Student: The target is the anti-sigma factor antagonist from Salinispora arenicola: MGKRGDRFYIEVSERGRVVDVRATGEVDIATVGALRSVLWAAPADSVLRLDLTGVRVLSAAGVRALVAAHLRLRAGGGELVLVRPGPTVARVLRATGLHRVVRVVTDAPDPIADRALIAA

The starting binder is a nanobody: QVQLVESGGGSVQAGGSLRLSCAASGYTDSILLMAWFRQAPGKGDERVAVIYPKYDLTNYADSVKGRFTISQDNAKNTVYLQMNSLKPEDTALYYCASISDDDFDPDNWNWGQGTQVTVSS

Folding the sequences together gives this model.
């Protein structure tokens, strides 16, 4: 699953059992495949921290991908953590109730931004 | 395109139980999630329980956690709300709602008509 030009891209960093993922752009039916592939590739026992700072749109397809990832990680002893959703995404999380199911962190520093990472 | 019909409301004394049903019809394959809401007299709406039918994933408002259970019957396209240890403050119009994949809008729920629950002391 590749990126689609400048519209949407993903950065991944693994250290031990922690997987840091930063998604940028819009998560919709056309782009969710790339996100799903990254979420699926993480070991089921990992703590996956998905940074949503750069996500402008979270569609129903995106919500389903997050639910599936949450259930997979929970079953394997890991955890999905959503980091810094912007206002539009946060509204989707609250409206769907996902914020009561998946841990959401709003004040944490951006761990990928503290490293000299280059967008791929 | 999804129609929701609630049933099972009624009157019960405090400490009692009721089971609400919400039957979905129409284009139900596109349902992302279903929820139960309640509106007490003079108060705003409260979402008390949510279910993602495909995943059987649920969550609850703090006010009902441990007393209410949302569940489903896959074969009947029906969602239930089992309400135990009822209190007078649970008195409200209860209605189910859904959000679909097709025209996803988190502000645009598809609503049922509601069923009244009255809990007397």
């Amino acid at each position: 699953m590749g990126k689609r030009g400048d519209r949407f891209y993903i950065e991944v960093s693994e250290r031990g059992r922690v997987v840091d993922v930063r998604a940028t752009g819009e998560v919709d039916i056309a782009t969710v495949g790339a996100l799903r592939s990254v979420l699926w590739a993480a070991p089921a026992d990992s703590v996956l921290r998905l940074d949503l700072t750069g996500v402008r749109v979270l569609s129903a397809a995106g919500v389903r991908a997050l639910v599936a990832a949450h259930l997979r990680l929970r079953a394997g002893g890991g955890e999905l953590v959503l980091v810094r959703p912007g206002p539009t995404v946060a509204r989707v999380l609250r409206a769907t109730g996902l914020h009561r199911v998946v841990r959401v962190v709003t004040d944490a520093p951006d761990p990928i931004a503290d490293r000299a990472l280059i967008a791929a | 395109q999804v129609q929701l019909v609630e049933s099972g409301g009624g009157s019960v004394q405090a400490g009692g139980s009721l089971r609400l049903s919400c039957a979905a019809s129409g284009y139900t394959d596109s349902i992302l999630l279903m929820a139960w809401f309640r509106q007490a007299p003079g108060k705003g709406d409260e979402r008390v329980a949510v279910i993602y039918p495909k995943y059987d994933l649920t969550n609850y408002a703090d006010s009902v956690k441990g007393r209410f259970t949302i569940s489903q019957d896959n074969a009947k396209n029906t969602v239930y709300l089992q309400m135990n240890s009822l209190k007078p403050e649970d008195t409200a119009l209860y209605y189910c709602a859904s959000i679909s994949d097709d025209d996803f809008d988190p502000d645009n729920w598809n609503w049922g008509q509601g069923t009244q629950v009255t809990v007397s002391s």

How does it sit on the target?

Tutor: Structures and binding changes here are all computed predictions, not measurements. Numbering runs sequentially along each chain, without an antibody scheme.

The nanobody covers a mostly helical face. Its CDR2 residues Tyr52, Tyr55 and Leu57 gather around target Val67, while Phe104 in CDR3 lies against target Ser59, Ala60, Val92 and Thr96. Leu32 in CDR1 touches target Ala60 and Arg64. Binder Asp101, Asp107 and Asp62 form salt bridges with target Arg64, Arg91 and Arg100, respectively. This design is our reference until a step improves on it.

Student: How would N59Q in CDR2 change the interaction?

Tutor: It likely wouldn't change predicted binding, so the reference stays. The longer amide still rests against target Arg100 and Val101 but loses the hydrogen bond to the Gly97 backbone, which suggests that bond is dispensable here.

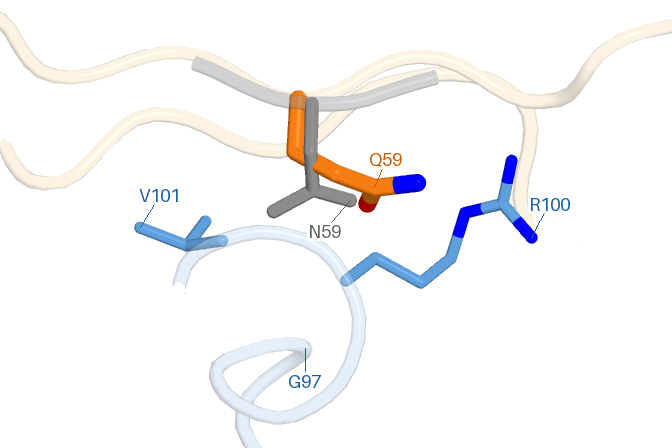
N59Q beside target Gly97, Arg100 and Val101, with the old side chain gray, the new one orange and target residues blue. Only one of the repeated predictions is pictured each time, with dashes for its possible hydrogen bonds; some don't hold up in repeat predictions, and the text doesn't count them.

Student: Is D107W better or worse at binding than the reference?

Tutor: It is predicted to be far worse. Tryptophan cannot replace the aspartate's salt bridge to target Arg91. The variant has no reliable pose, so blaming lost charge or added bulk is only an inference.

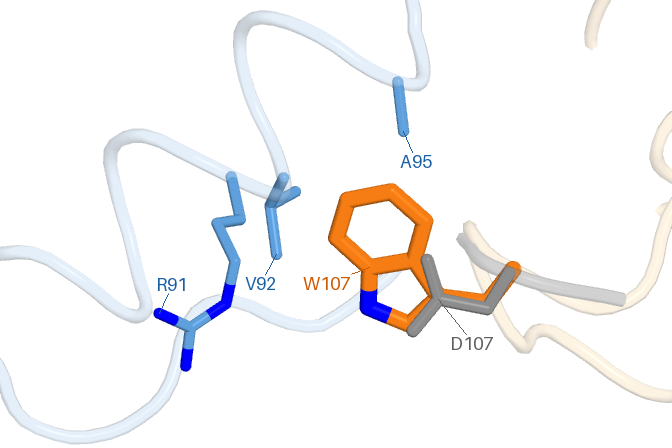
D107W near target Arg91, Val92 and Ala95.

Student: Does Y55N with F104Y give the target a stronger partner?

Tutor: No, a far weaker one is predicted, with no dependable pose. The binder gives up the ring lying on target Val67 and Leu71 and adds a hydroxyl to the ring near target Val92. This step cannot separate their effects.

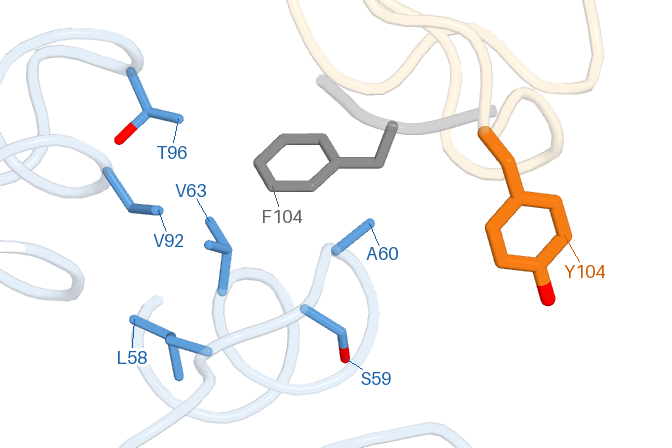
F104Y from the double variant, overlaid on the earlier pose near target Ser59, Ala60, Val92 and Thr96.

Student: Is the effect of Y55K on affinity positive, negative or null?

Tutor: Strongly negative, in the prediction. The variant's placement is uncertain, but a flexible, charged lysine probably covers the target's nonpolar Val67 and Leu71 less well than tyrosine does.

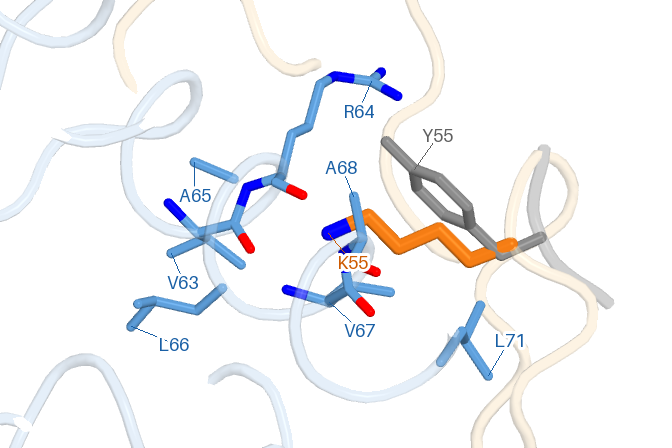
Y55K overlaid on the earlier pose near target Arg64, Val67, Ala68 and Leu71.

Student: Should F104L be kept or avoided?

Tutor: Avoided, as predicted binding drops. Leucine stays hydrophobic but may not fill the space that the ring occupies between target Ala60 and Val92. There is no trustworthy pose to confirm that.

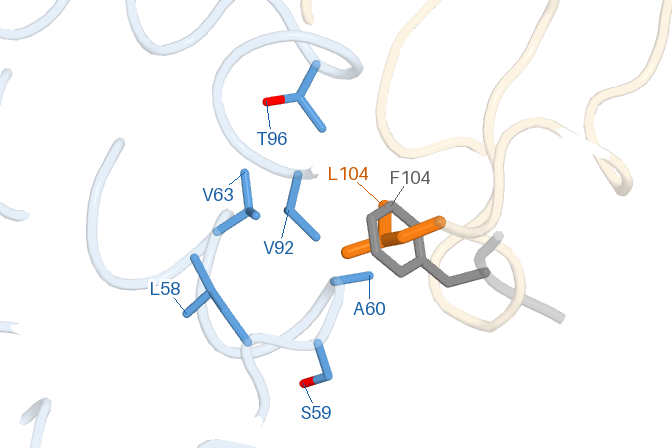
F104L among target Ser59, Ala60, Val92 and Thr96.

Student: What would D101E in CDR3 do to the interaction?

Tutor: Predicted binding stays about the same, so Asp101 remains. Glutamate keeps the salt bridge to target Arg64 and leans on that arginine instead of Ala60. Either length of acid seems to serve.

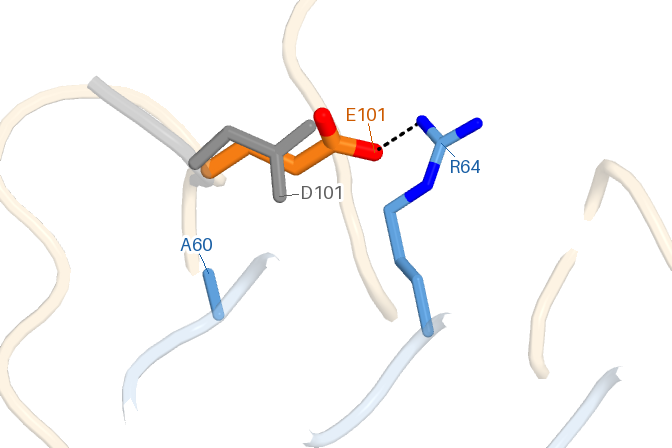
D101E beside target Ala60 and Arg64.

Student: Does K54E in CDR2 bind better or worse than the reference?

Tutor: Better, by prediction, and it becomes the reference. Lys54 puts a positive charge near target Arg64, whereas glutamate forms a salt bridge with it, so repulsion plausibly turns into attraction. Binder Tyr55 also gains a hydrogen bond to that arginine's backbone, and binder Leu32 reaches target Val63, though binder Leu57 leaves target His70.

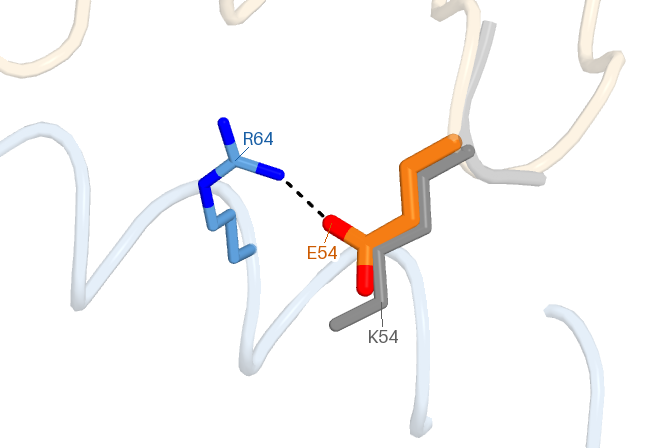
K54E beside target Arg64.

Student: Does F104K make a stronger partner?

Tutor: No, a weaker one is expected. Lysine leaves the ring's packing site and only grazes target Val57, Leu58 and Ser59. Binder Pro106 gains contact with target Ser59 and Ala60, but binder Tyr55 and Asn59 lose hydrogen bonds. A charge seems ill suited to the largely nonpolar site.

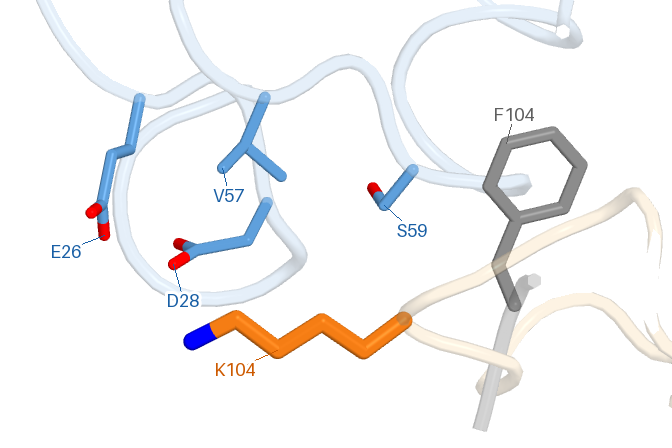
F104K near target Glu26, Asp28, Val57 and Ser59, with the old binder overlaid on the new pose.

Student: Is L57E with F104Y positive, negative or null for affinity?

Tutor: The computed effect is strongly negative, and the pose is unresolved. In the reference, binder Leu57 touches target Val67 and Val101, unpromising neighbors for an acid, but the accompanying tyrosine may share the blame.

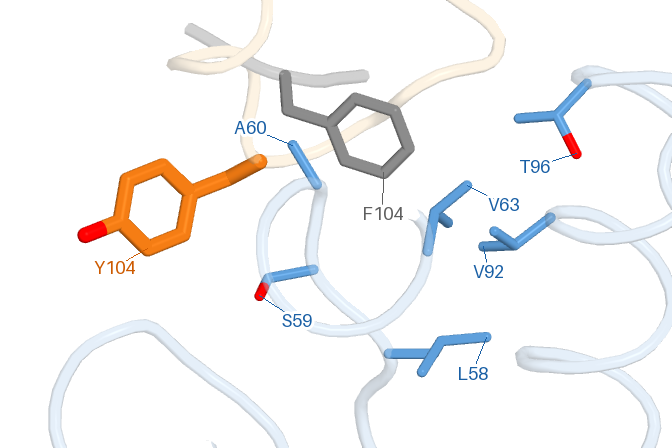
F104Y from the variant with L57E, overlaid on the earlier pose near target Ser59, Ala60, Val92 and Thr96.

Student: Should F104Y alone be kept or avoided?

Tutor: Avoided, since modelled binding falls. Tyrosine lies against target Asp28 instead of phenylalanine's partners, and binder Asn59 and Asp101 lose contacts. The original site apparently accommodates the extra hydroxyl poorly.

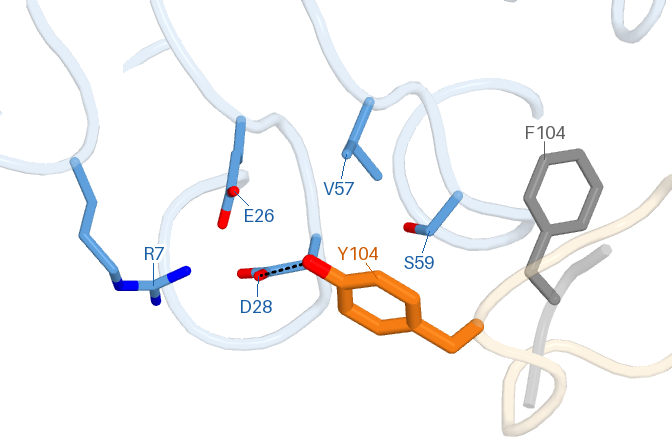
F104Y near target Glu26, Asp28, Val57 and Ser59, with the old binder overlaid on the new pose.

Student: How would T58V in CDR2 change the interaction?

Tutor: No real change is predicted, so Thr58 stays. Threonine and valine both merely brush target Val101, leaving little to gain or lose.

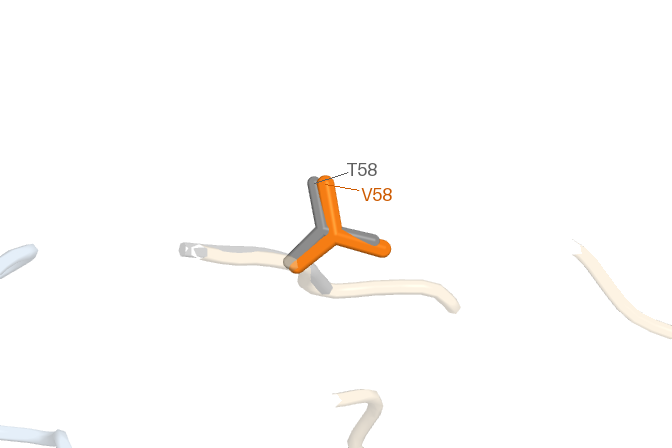
T58V, with no target residue close enough to draw.

Student: Is Y52F better or worse at binding than the reference?

Tutor: It is predicted to be far better, and joins K54E in the reference. Removing the hydroxyl costs the hydrogen bonds to target Thr96, but the ring now packs against Thr96 and Leu98 as well as Val63 and Val67. Binder Arg47 and Asn59 also gain hydrogen bonds with target Arg100. This hydrophobic patch seems to reward nonpolar packing more than a hydroxyl, even a hydrogen-bonded one.

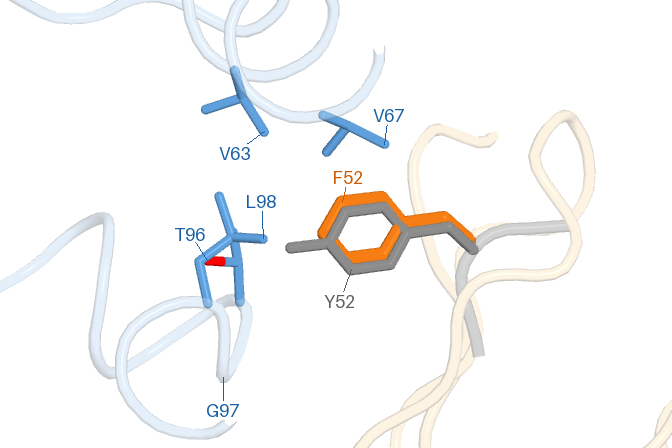
Y52F among target Val63, Val67, Thr96 and Leu98.

Student: Does F52L then give the target a stronger partner?

Tutor: No, a weaker one in the prediction. Leucine hardly reaches target Val63, Val67 and Thr96, and the new bonds to target Arg100 disappear. The ring's size and shape probably matter alongside its hydrophobicity.

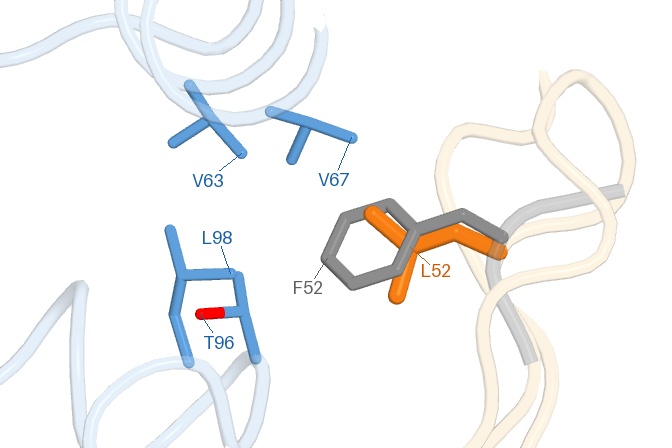
F52L among target Val63, Val67, Thr96 and Leu98.

Student: Is the effect of V50E in CDR2 positive, negative or null?

Tutor: Strongly negative for predicted affinity. Valine only skims target Thr96 and Arg100, and glutamate skims Thr96 and Gly97 without forming a salt bridge. The pose shifts, and hydrogen bonds to target Gly97 and Arg100 are lost. A charge here may disturb neighboring contacts.

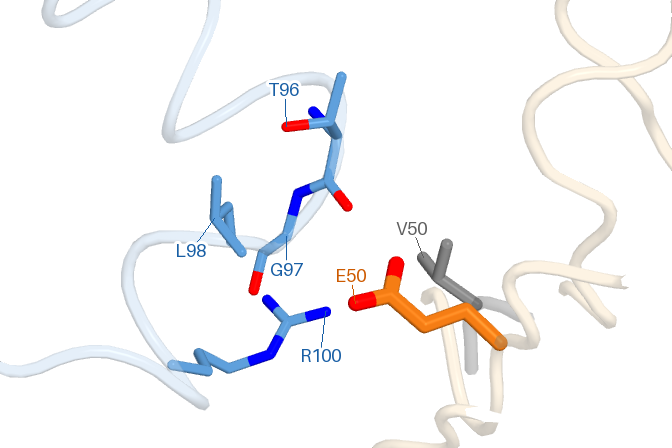
V50E near target Thr96, Gly97, Leu98 and Arg100.

Student: Should L32M be kept or avoided?

Tutor: Avoided, because predicted binding drops sharply. Methionine touches target Ala60, Val63 and Arg64 just as leucine does, so local contacts don't explain the drop. Farther away, binder Arg47 and Asn59 lose their hydrogen bonds with target Arg100.

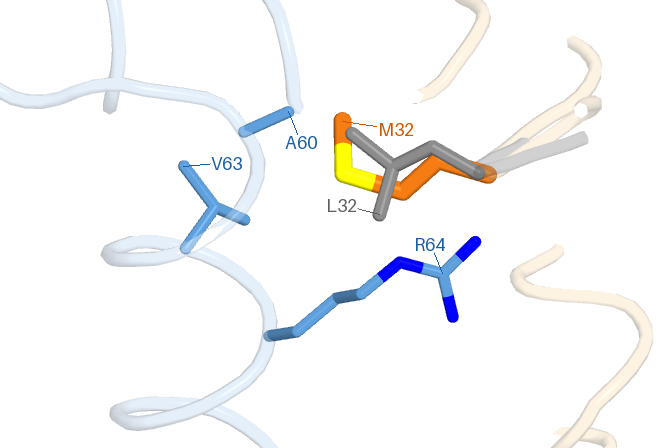
L32M beside target Ala60, Val63 and Arg64.

Student: How would L32V with D107K change the interaction?

Tutor: They are expected to weaken it greatly. The shorter valine loses target Val63, while lysine gives up the salt bridge to target Arg91 and finds no lasting partner. Either or both could be responsible.

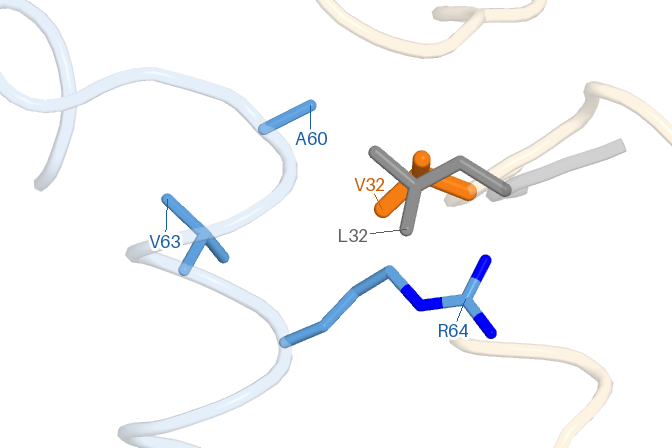
L32V from the double variant, beside target Ala60, Val63 and Arg64.

Student: Does I99L with S100T bind better or worse than the reference?

Tutor: Better, as modelled, and both edits enter the reference. Neither CDR3 position touches the target consistently before or after, so contacts don't explain the gain. An effect on loop shape is possible, and neither edit can be credited alone.

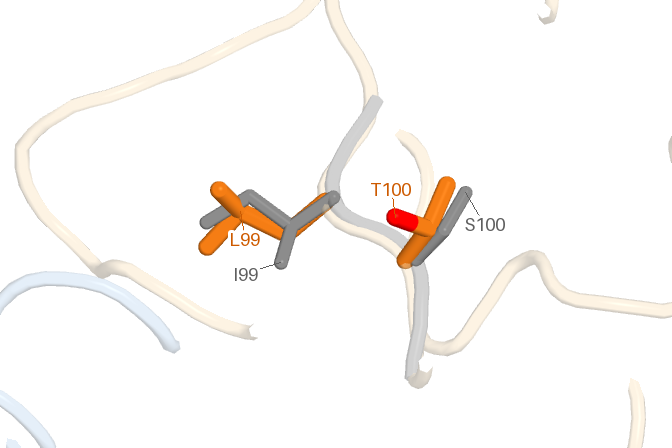
I99L and S100T, with no target residue close enough to draw.

Student: Does L32E make a stronger partner?

Tutor: No, a far weaker one is predicted. Glutamate gains a salt bridge to target Arg64 but loses Ala60 and Val63, and binder Ile31 loses its backbone hydrogen bond to that arginine. Leucine's fit seems worth more than another charge pair.

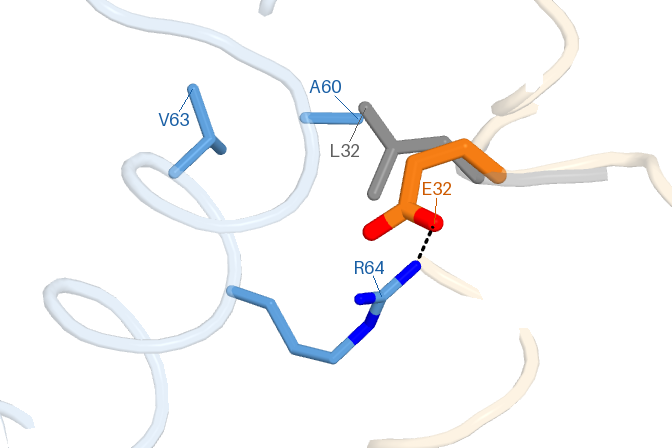
L32E beside target Ala60, Val63 and Arg64.

Student: Which design comes out best?

Tutor: The one carrying Y52F, K54E, I99L and S100T. It has a confidently modelled interface and is predicted to bind far better than the start.

Its sequence is: QVQLVESGGGSVQAGGSLRLSCAASGYTDSILLMAWFRQAPGKGDERVAVIFPEYDLTNYADSVKGRFTISQDNAKNTVYLQMNSLKPEDTALYYCASLTDDDFDPDNWNWGQGTQVTVSS

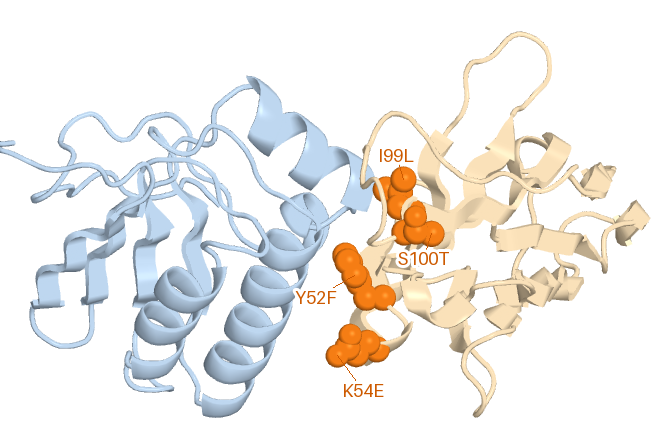
The final complex, with the target pale blue, the binder pale orange and the side chains from Y52F, K54E, I99L and S100T as orange spheres.

Student: What does this target want from a binder?

Tutor: The predictions favor a closely fitted nonpolar center. That means binder Phe52 on target Val63, Val67, Thr96 and Leu98, binder Phe104 on target Ser59, Ala60 and Val92, and binder Leu32 on target Ala60 and Val63. Binder Tyr55 and Leu57 extend the cover around target Val67.

Around that center, they favor acids at binder positions 54 and 101 facing target Arg64, and at 107 facing target Arg91. Binder Arg47 and Asn59 supply hydrogen bonds along the target's stretch from Arg94 to Arg100, and binder Leu99 and Thr100 are favored as a pair.

In the binder, they argue against tyrosine or leucine at 52 and 104, lysine at 54, 55 or 104, tryptophan at 107, and even methionine at 32. They also disfavor glutamate at 32 or 50: a nearby target arginine is not reason enough to trade a nonpolar side chain for an acid.